Engineer: A lone tyrosine, flanked by arginines, marks this site on UPF0248 protein ENV88_05920 from Thermofilaceae.

The target sequence is: MKDFFSRVLWDSSLDREKVWVRYISRGSARGYEEFTGADVLRVARDGVVVSKGSAEKYIPYHRIVEIRYGGKEGRVIFLKSEGIYGFRP

The starting minibinder, 74 residues long, is: GLEEPLEELRDLMAQAGDPERVLANQFVEDMREASSKADKRELFEDFLEDAPPPELTESPEYKRIVRRIKRELQ

Modelled complex:
């Protein structure tokens, strides 16, 4: 996960705006939230710091359940194999 | 109350590093805005799951503060 987000920051062959990420956020209305690669500010060992409005938010990798390239309807890069993944209709 | 241990936690985590500072700031603000003890307990459980590396979470200072927050949320 760290290596992928490092590519998002530094690999000019990736279009950061096309990287779409969904993560679990229990405080949100749906229980999840999302960000794009353009929101990524810093990459740490166990998570990423992203821009959220006027603030920064730390998102641990273990909360990330889905990554796509090409936006929300794009190609699957990562899909967590736990029960959330196995129940897609 | 929770103000003192929350401020101690924020201070400790800010010294640990950038991701720790961001996480602690977010957690402290969420705890202040929560309306019920049950909501505060849920936020705290999420915080513990998001906690940064063992170097911080195994420290005696971190464990002491976490224990105090747990006690206040009983």
């Amino acid at each position: 996960m760290k290596d992928f987000f490092s590519r998002v920051l530094w690999d000019s062959s990736l279009d950061r705006e096309k990287v779409w990420v969904r993560y679990i956020s229990r405080g949100s209305a749906r229980g999840y939230e999302e960000f794009t690669g353009a929101d990524v500010l810093r990459v740490a060992r166990d998570g990423v710091v992203v821009s959220k409005g006027s603030a920064e938010k730390y998102i641990p990798y273990h909360r990330i359940v889905e990554i796509r390239y090409g936006g929300k309807e794009g190609r699957v890069i990562f899909l967590k194999s736990e029960g959330i993944y196995g129940f897609r209709p | 109350g929770l103000e003192e241990p929350l401020e101690e936690l924020r201070d400790l985590m800010a010294q640990a590093g950038d991701p720790e500072r961001v996480l602690a700031n977010q957690f402290v603000e969420d705890m202040r805005e929560a309306s019920s003890k049950a909501d505060k307990r849920e936020l705290f459980e999420d915080f513990l799951e998001d906690a940064p590396p063992p170097e911080l979470t195994e420290s005696p200072e971190y464990k002491r503060i976490v224990r105090r927050i747990k006690r206040e949320l009983q």

How do they meet?

Analyst: The binder's second helix lies against the target strands around Tyr58, while its third helix faces target Arg26, His62 and Arg63. All structures and binding effects here are computed predictions, with no experiment behind them.

Engineer: Each trial alters the parent, the best binder so far. What comes of Val22→Trp with Asp50→Met?

Analyst: A large predicted loss. Binder Val22 nestles among target Val49, Glu56, Lys57 and Tyr58, while binder Asp50 forms a salt bridge with target Arg63. The variant has no reliable placement, so crowding and lost charge are only possible causes.

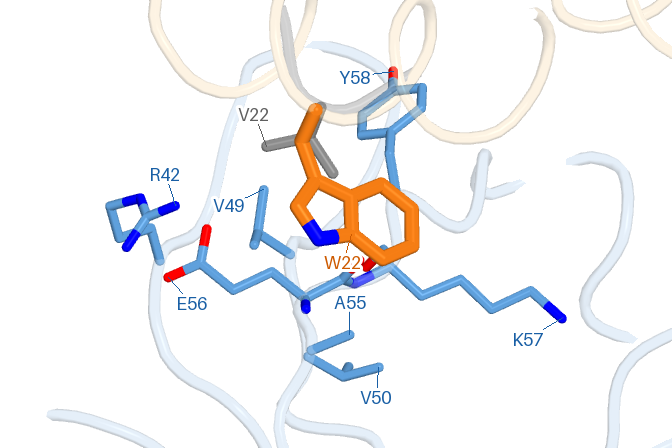
Val22→Trp is overlaid on the parent's pose, with the old side chain gray, the new one orange, and target residues including Val49 and Tyr58 blue. Here and below, any dashes link polar atoms that lie close in one sampled model; a bond that most other predictions lack is treated as absent in the text.

Engineer: What about Leu23→Arg with Glu49→Leu?

Analyst: Predicted binding is greatly reduced. In the parent, Leu23 rests on target Tyr58, and Glu49 pairs with target Arg26 and Arg63. Charging a hydrophobic contact or removing an acid could each hurt, but the new arrangement is uncertain.

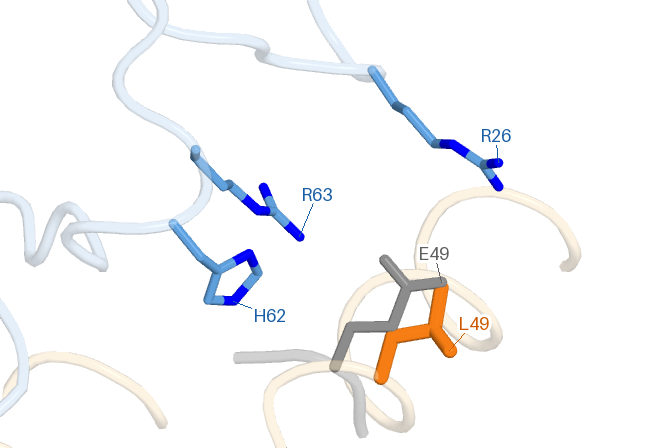
Glu49→Leu is shown with target Arg26, His62 and Arg63.

Engineer: And Arg21→Tyr, in the second helix?

Analyst: Predicted binding is reduced. Binder Arg21 sits near the like charge of target Arg42, so removing it might seem helpful. Yet the variant finds no dependable pose, and the contacts don't explain why.

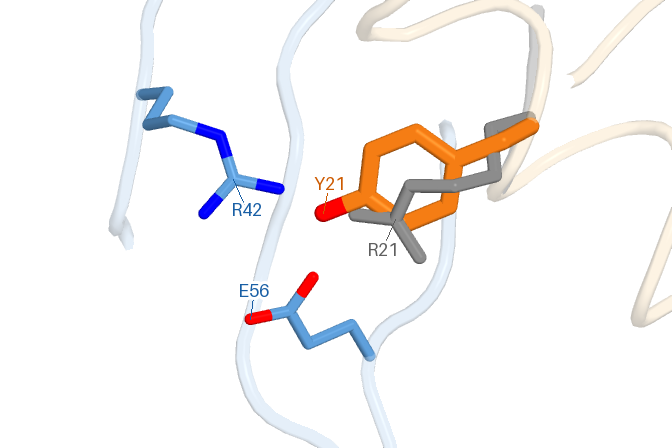
Arg21→Tyr appears beside target Arg42 and Glu56.

Engineer: How does Asp50→Tyr fare with Glu55→Asp?

Analyst: It gives a predicted loss, with the docking unresolved. Binder Asp50 hydrogen-bonds to target His62 besides pairing with Arg63, and the binder's loop residue Glu55 pairs with target Arg45. One acid disappears and the other shortens, which may weaken those attractions.

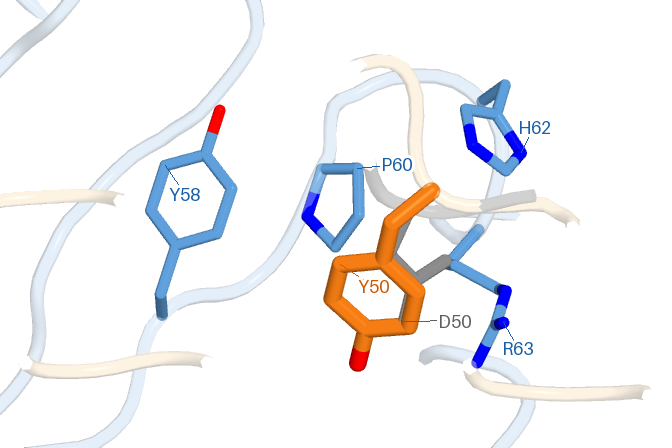
Asp50→Tyr is drawn with target Pro60, His62 and Arg63.

Engineer: Pro19→Met with Asp46→Glu?

Analyst: The predicted loss is large. Binder Pro19 fits against target Ala44 and Tyr58, and binder Asp46 bridges to target Arg26 and Arg63. Both replacements are longer and might fit poorly, though no trustworthy pose shows this.

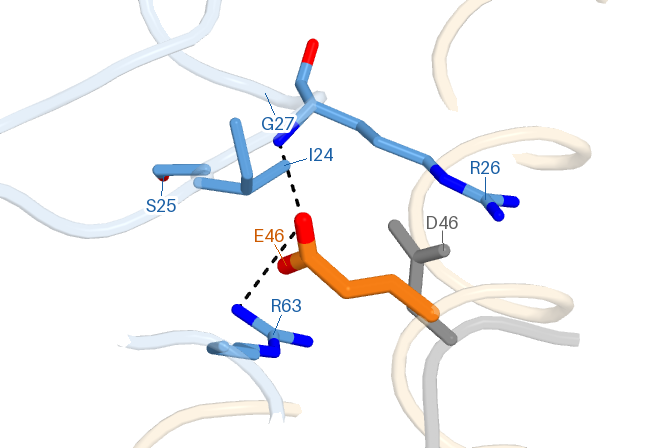
Asp46→Glu is shown near target Arg26 and Arg63.

Engineer: What does Pro19→Trp do alongside Asp50→Leu?

Analyst: It sharply reduces predicted binding and leaves the placement uncertain. Tryptophan may be too bulky for proline's spot by target Ala44. Leucine resembles aspartate in shape, but cannot supply its polar bonds to target His62 and Arg63.

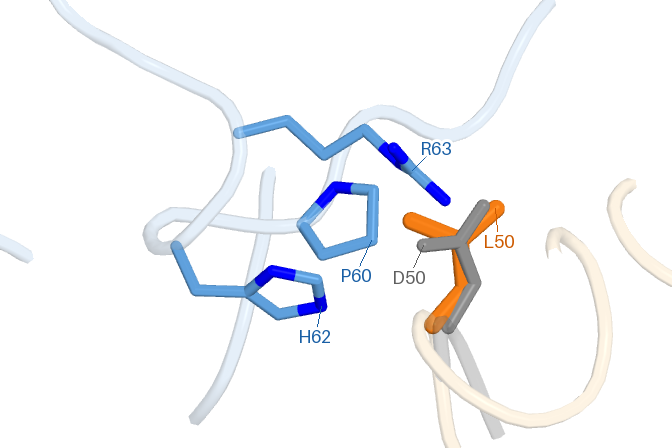
Asp50→Leu is overlaid on the parent's pose by target Pro60, His62 and Arg63.

Engineer: And Asp18→His with Pro19→Met?

Analyst: A large predicted loss, without a credible pose. Binder Asp18 forms a salt bridge with target Arg42, which histidine is unlikely to replace. The neighbouring proline changes too, so neither substitution takes the blame alone.

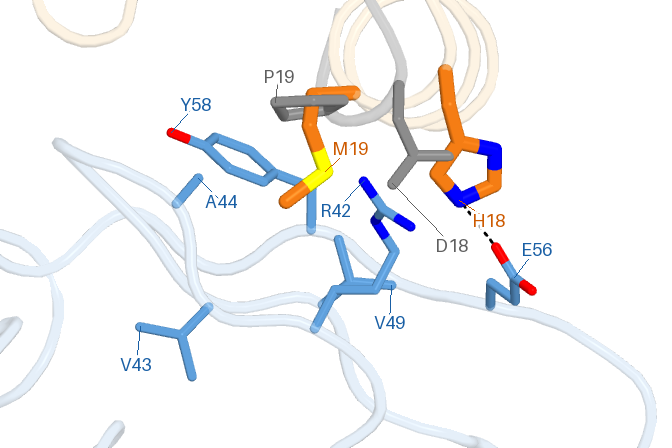
Asp18→His and Pro19→Met appear with target Arg42, Ala44 and Tyr58.

Engineer: What happens with Gln26→Arg and Glu55→Gln?

Analyst: Predicted binding is strongly reduced. Binder Gln26 lies against target Lys57, where arginine could be repelled, and neutralizing binder Glu55 removes the charge that pairs with target Arg45. Both reasons are inferences, since the variant's position is unclear.

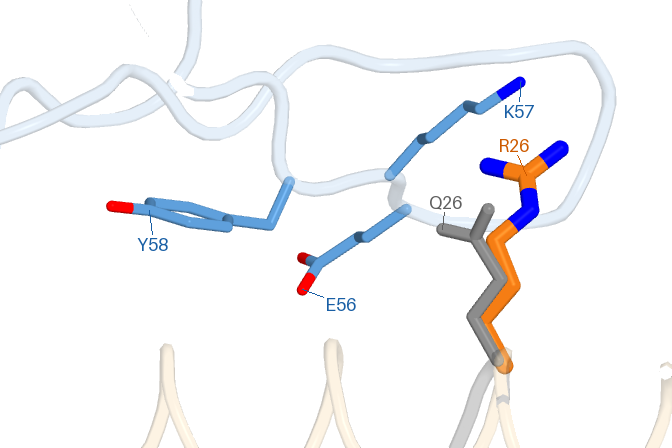
Gln26→Arg is overlaid on the parent's pose near target Glu56, Lys57 and Tyr58.

Engineer: How about Pro54→Phe, in the loop?

Analyst: Predicted binding is improved, and this becomes the parent. Binder Pro54 only grazes target Arg45, and the phenylalanine has no persistent target contact here. Binder Pro53 also stops resting on that arginine, so the contacts leave the gain unexplained.

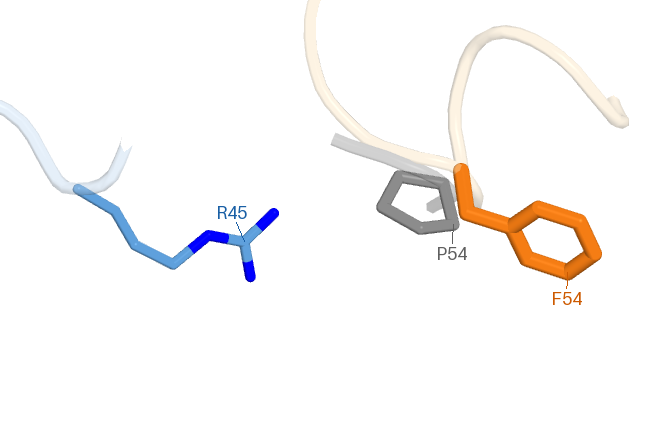
Pro54→Phe is shown with target Arg45.

Engineer: Pro19→Asp with Leu23→Ile?

Analyst: That brings a large predicted loss. Both original residues touch target Tyr58. A charge may be unwelcome against the ring, and isoleucine branches differently from leucine, but there is no reliable structure to distinguish these effects.

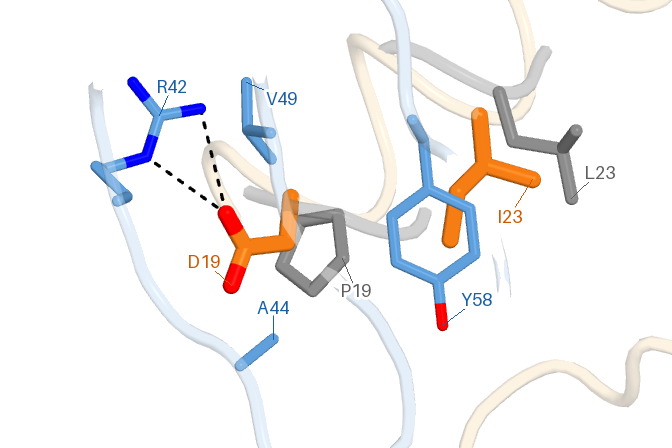
Pro19→Asp and Leu23→Ile are drawn with target Ala44, Val49 and Tyr58.

Engineer: What follows from Val22→Ala with Asp46→Glu?

Analyst: Predicted binding is much reduced, and the docking is uncertain. Alanine probably underfills valine's place against target Val49 and Tyr58. Glutamate keeps aspartate's charge but may shift it relative to target Arg26 and Arg63.

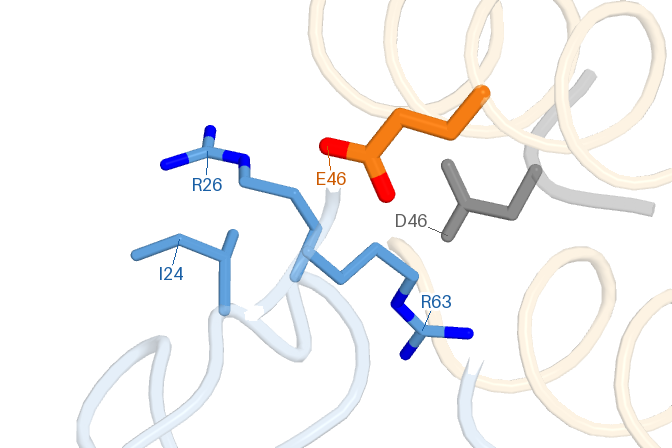
Asp46→Glu appears with target Ile24, Arg26 and Arg63.

Engineer: And Glu33→Lys in the second helix, with Pro52→Arg in the third?

Analyst: A large predicted gain, so both carry forward. Neither position steadily touches the target, before or after. Nearby, binder Pro53 gains a backbone hydrogen bond with target Arg45 and contact with target Asp46, while binder Glu49 trades its backbone hydrogen bond with target His62 for packing. The benefit may be indirect, through a repositioned loop, and can't be assigned to either substitution.

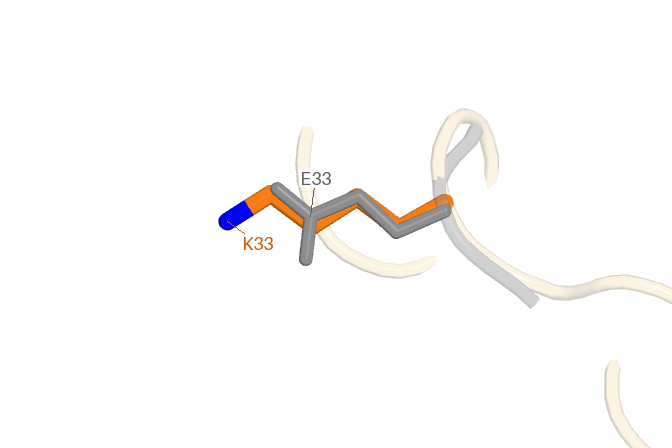
Glu33→Lys is shown with no target residue near enough to draw.

Engineer: What about Asp18→Gly with Phe54→His?

Analyst: Predicted binding is heavily reduced, with no convincing pose. In this parent, Phe54 lies against target Tyr58, and Asp18 still pairs with target Arg42. Glycine gives up that charge and may loosen the helix, while histidine offers a more polar ring.

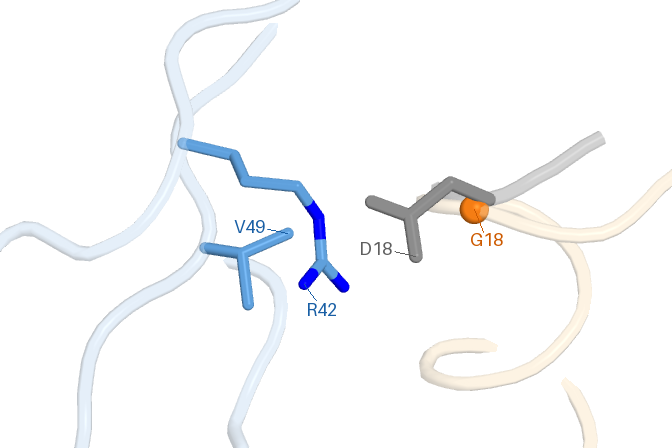
Asp18→Gly is drawn beside target Arg42 and Val49.

Engineer: How do Pro53→Tyr and Phe54→Met fare?

Analyst: They produce a predicted loss. Binder Tyr53 keeps proline's contacts and also reaches target His62, and binder Met54 still touches target Tyr58. Binder Glu49 regains its backbone bond with target His62, but binder Asp50 loses its hydrogen bond there, and binder Asp46 its packing against target Arg63. The new loop contact may come at the third helix's expense.

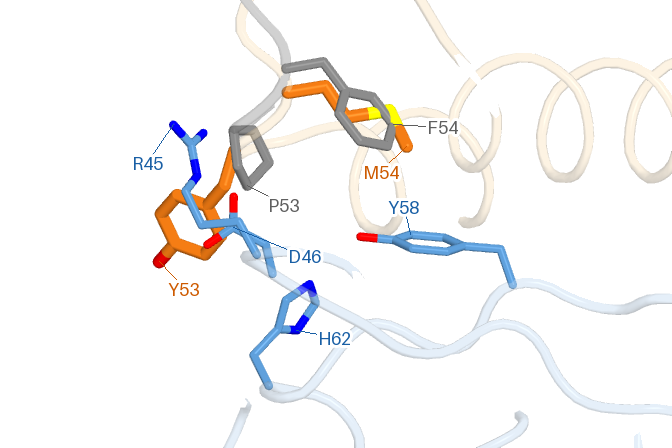
Pro53→Tyr and Phe54→Met appear with target Arg45, Asp46, Tyr58 and His62.

Engineer: Asp18→Ile with Asp46→Glu?

Analyst: Predicted binding is reduced. Binder Ile18 touches target Arg42 without aspartate's salt bridge. Binder Glu46 keeps the bridge to target Arg63 but drops the one to target Arg26. The lost pairings plausibly outweigh any relief from moving an acid away from target Glu56.

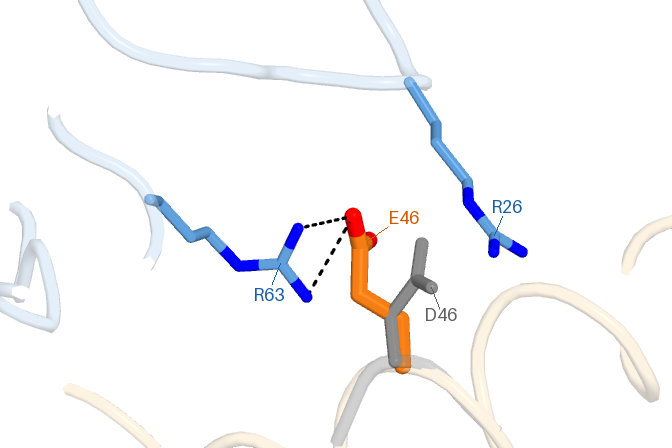
Asp46→Glu is shown alongside target Arg26 and Arg63.

Engineer: What comes of Gln26→Asn with Glu42→Arg?

Analyst: A predicted gain, making this the new parent. Binder Gln26 hydrogen-bonds to the backbone of target Tyr58; the shorter asparagine keeps that bond and adds one to the backbone of target Glu56. In the third helix, binder Arg42 still touches target Arg26 but forfeits glutamate's salt bridge. A better amide fit along the strand could explain the gain, though neither substitution is isolated.

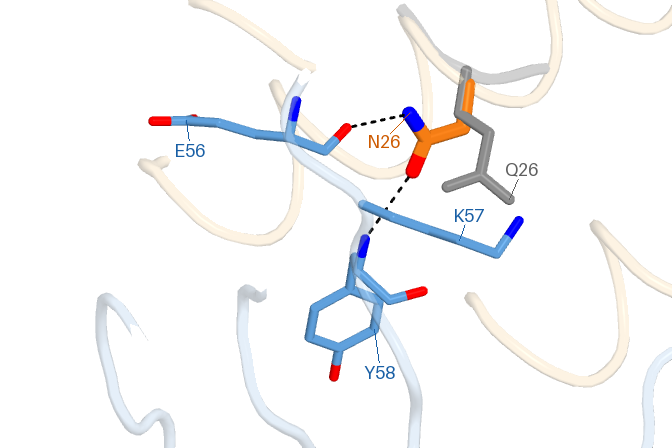
Gln26→Asn is drawn with target Glu56, Lys57 and Tyr58.

Engineer: And Asp46→Gln with Phe54→Met?

Analyst: Predicted binding is greatly reduced. Binder Gln46 hydrogen-bonds to the backbone of target Arg26, but loses aspartate's salt bridges to target Arg26 and Arg63 and its backbone bond with the latter. Binder Met54 stays against target Tyr58, while binder Glu49 leaves target His62 and pairs with target Arg26.

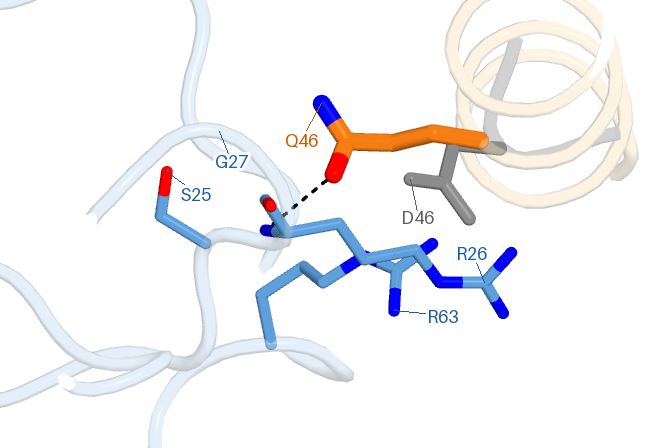
Asp46→Gln appears near target Arg26, Gly27 and Arg63.

Engineer: What does Asp46→Gln do alone?

Analyst: It gives a predicted loss. The neutral amide touches both target arginines but bridges to neither, and binder Glu49 switches from target Arg63 to target Arg26, apparently without compensating. The loss is milder than with Phe54→Met included, suggesting that phenylalanine suits target Tyr58 better than methionine does.

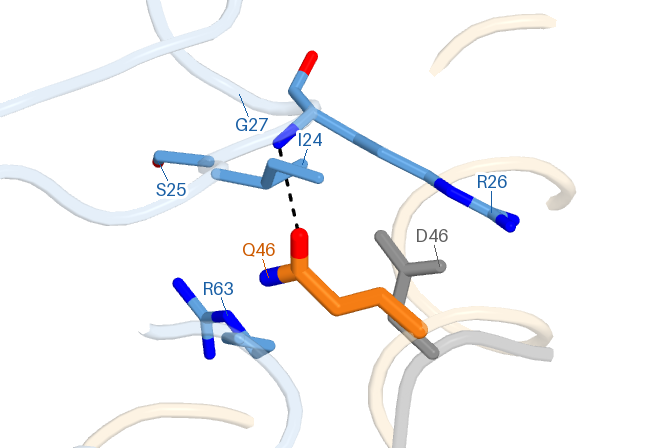
Asp46→Gln is shown with target Ile24, Arg26 and Arg63.

Engineer: How about Asp46→Glu with Asp50→Asn?

Analyst: The result is a large predicted loss. Binder Glu46 keeps both arginine pairings here, though not the backbone bond with target Arg63. Binder Asn50 stays against target Pro60, but loses the bond to target His62 and offers target Arg63 a hydrogen bond instead of a salt bridge. Binder Asn26 also releases the backbone of target Tyr58. Both charge and geometry may contribute.

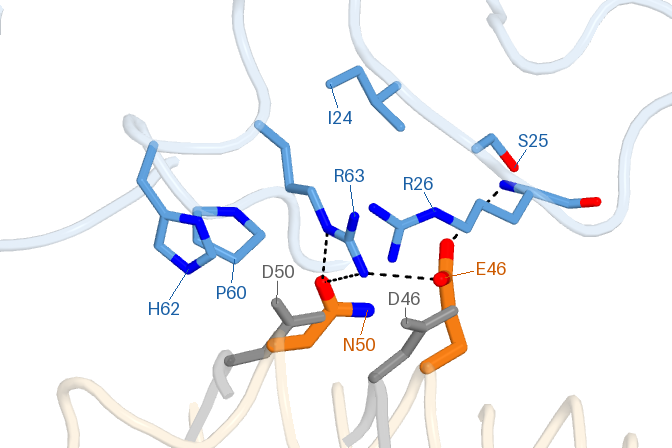
Asp46→Glu and Asp50→Asn are drawn with target Arg26, Pro60, His62 and Arg63.

Engineer: Which design is best overall?

Analyst: The one carrying Gln26→Asn, Glu33→Lys, Glu42→Arg, Pro52→Arg and Pro54→Phe. Its predicted binding is greatly improved over the start, and its interface is modelled with confidence.

Its sequence is: GLEEPLEELRDLMAQAGDPERVLANNFVEDMRKASSKADKRRLFEDFLEDARPFELTESPEYKRIVRRIKRELQ

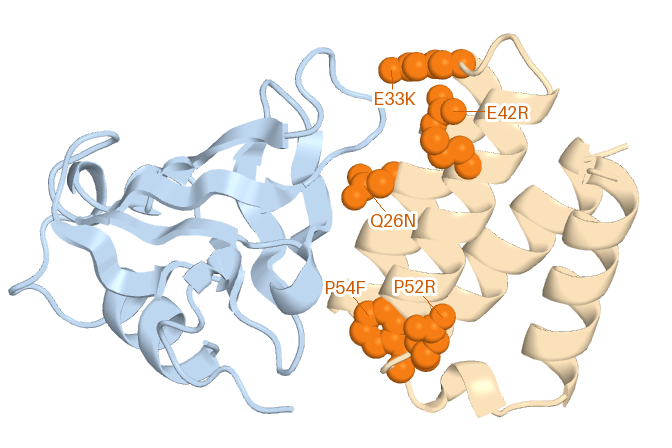
The final complex shows the target in pale blue and the binder in pale orange, with side chains that differ from the start as orange spheres.

Engineer: So what does this target want from a binder?

Analyst: The predictions favor acids facing its arginines: binder Asp46, Glu49 and Asp50 around target Arg63, binder Glu45 and Asp46 at target Arg26, and binder Asp18 at target Arg42. The case is clearest for binder Asp46, where glutamine alone reduces predicted binding. Glutamate there appears only in losing pairs.

Around target Tyr58, they favor hydrophobic binder residues, namely Pro19, Val22, Leu23 and the aromatic Phe54, with the short amide of Asn26 bonding to the target's backbone. Binder Pro53 holds the loop against target Arg45, and binder Lys33 with Arg52 is favored as a pair despite lacking steady target contact.

They disfavor tyrosine in place of binder Arg21, neutralizing the central acids, and resizing or charging the hydrophobic contacts, although most of that evidence comes from paired substitutions.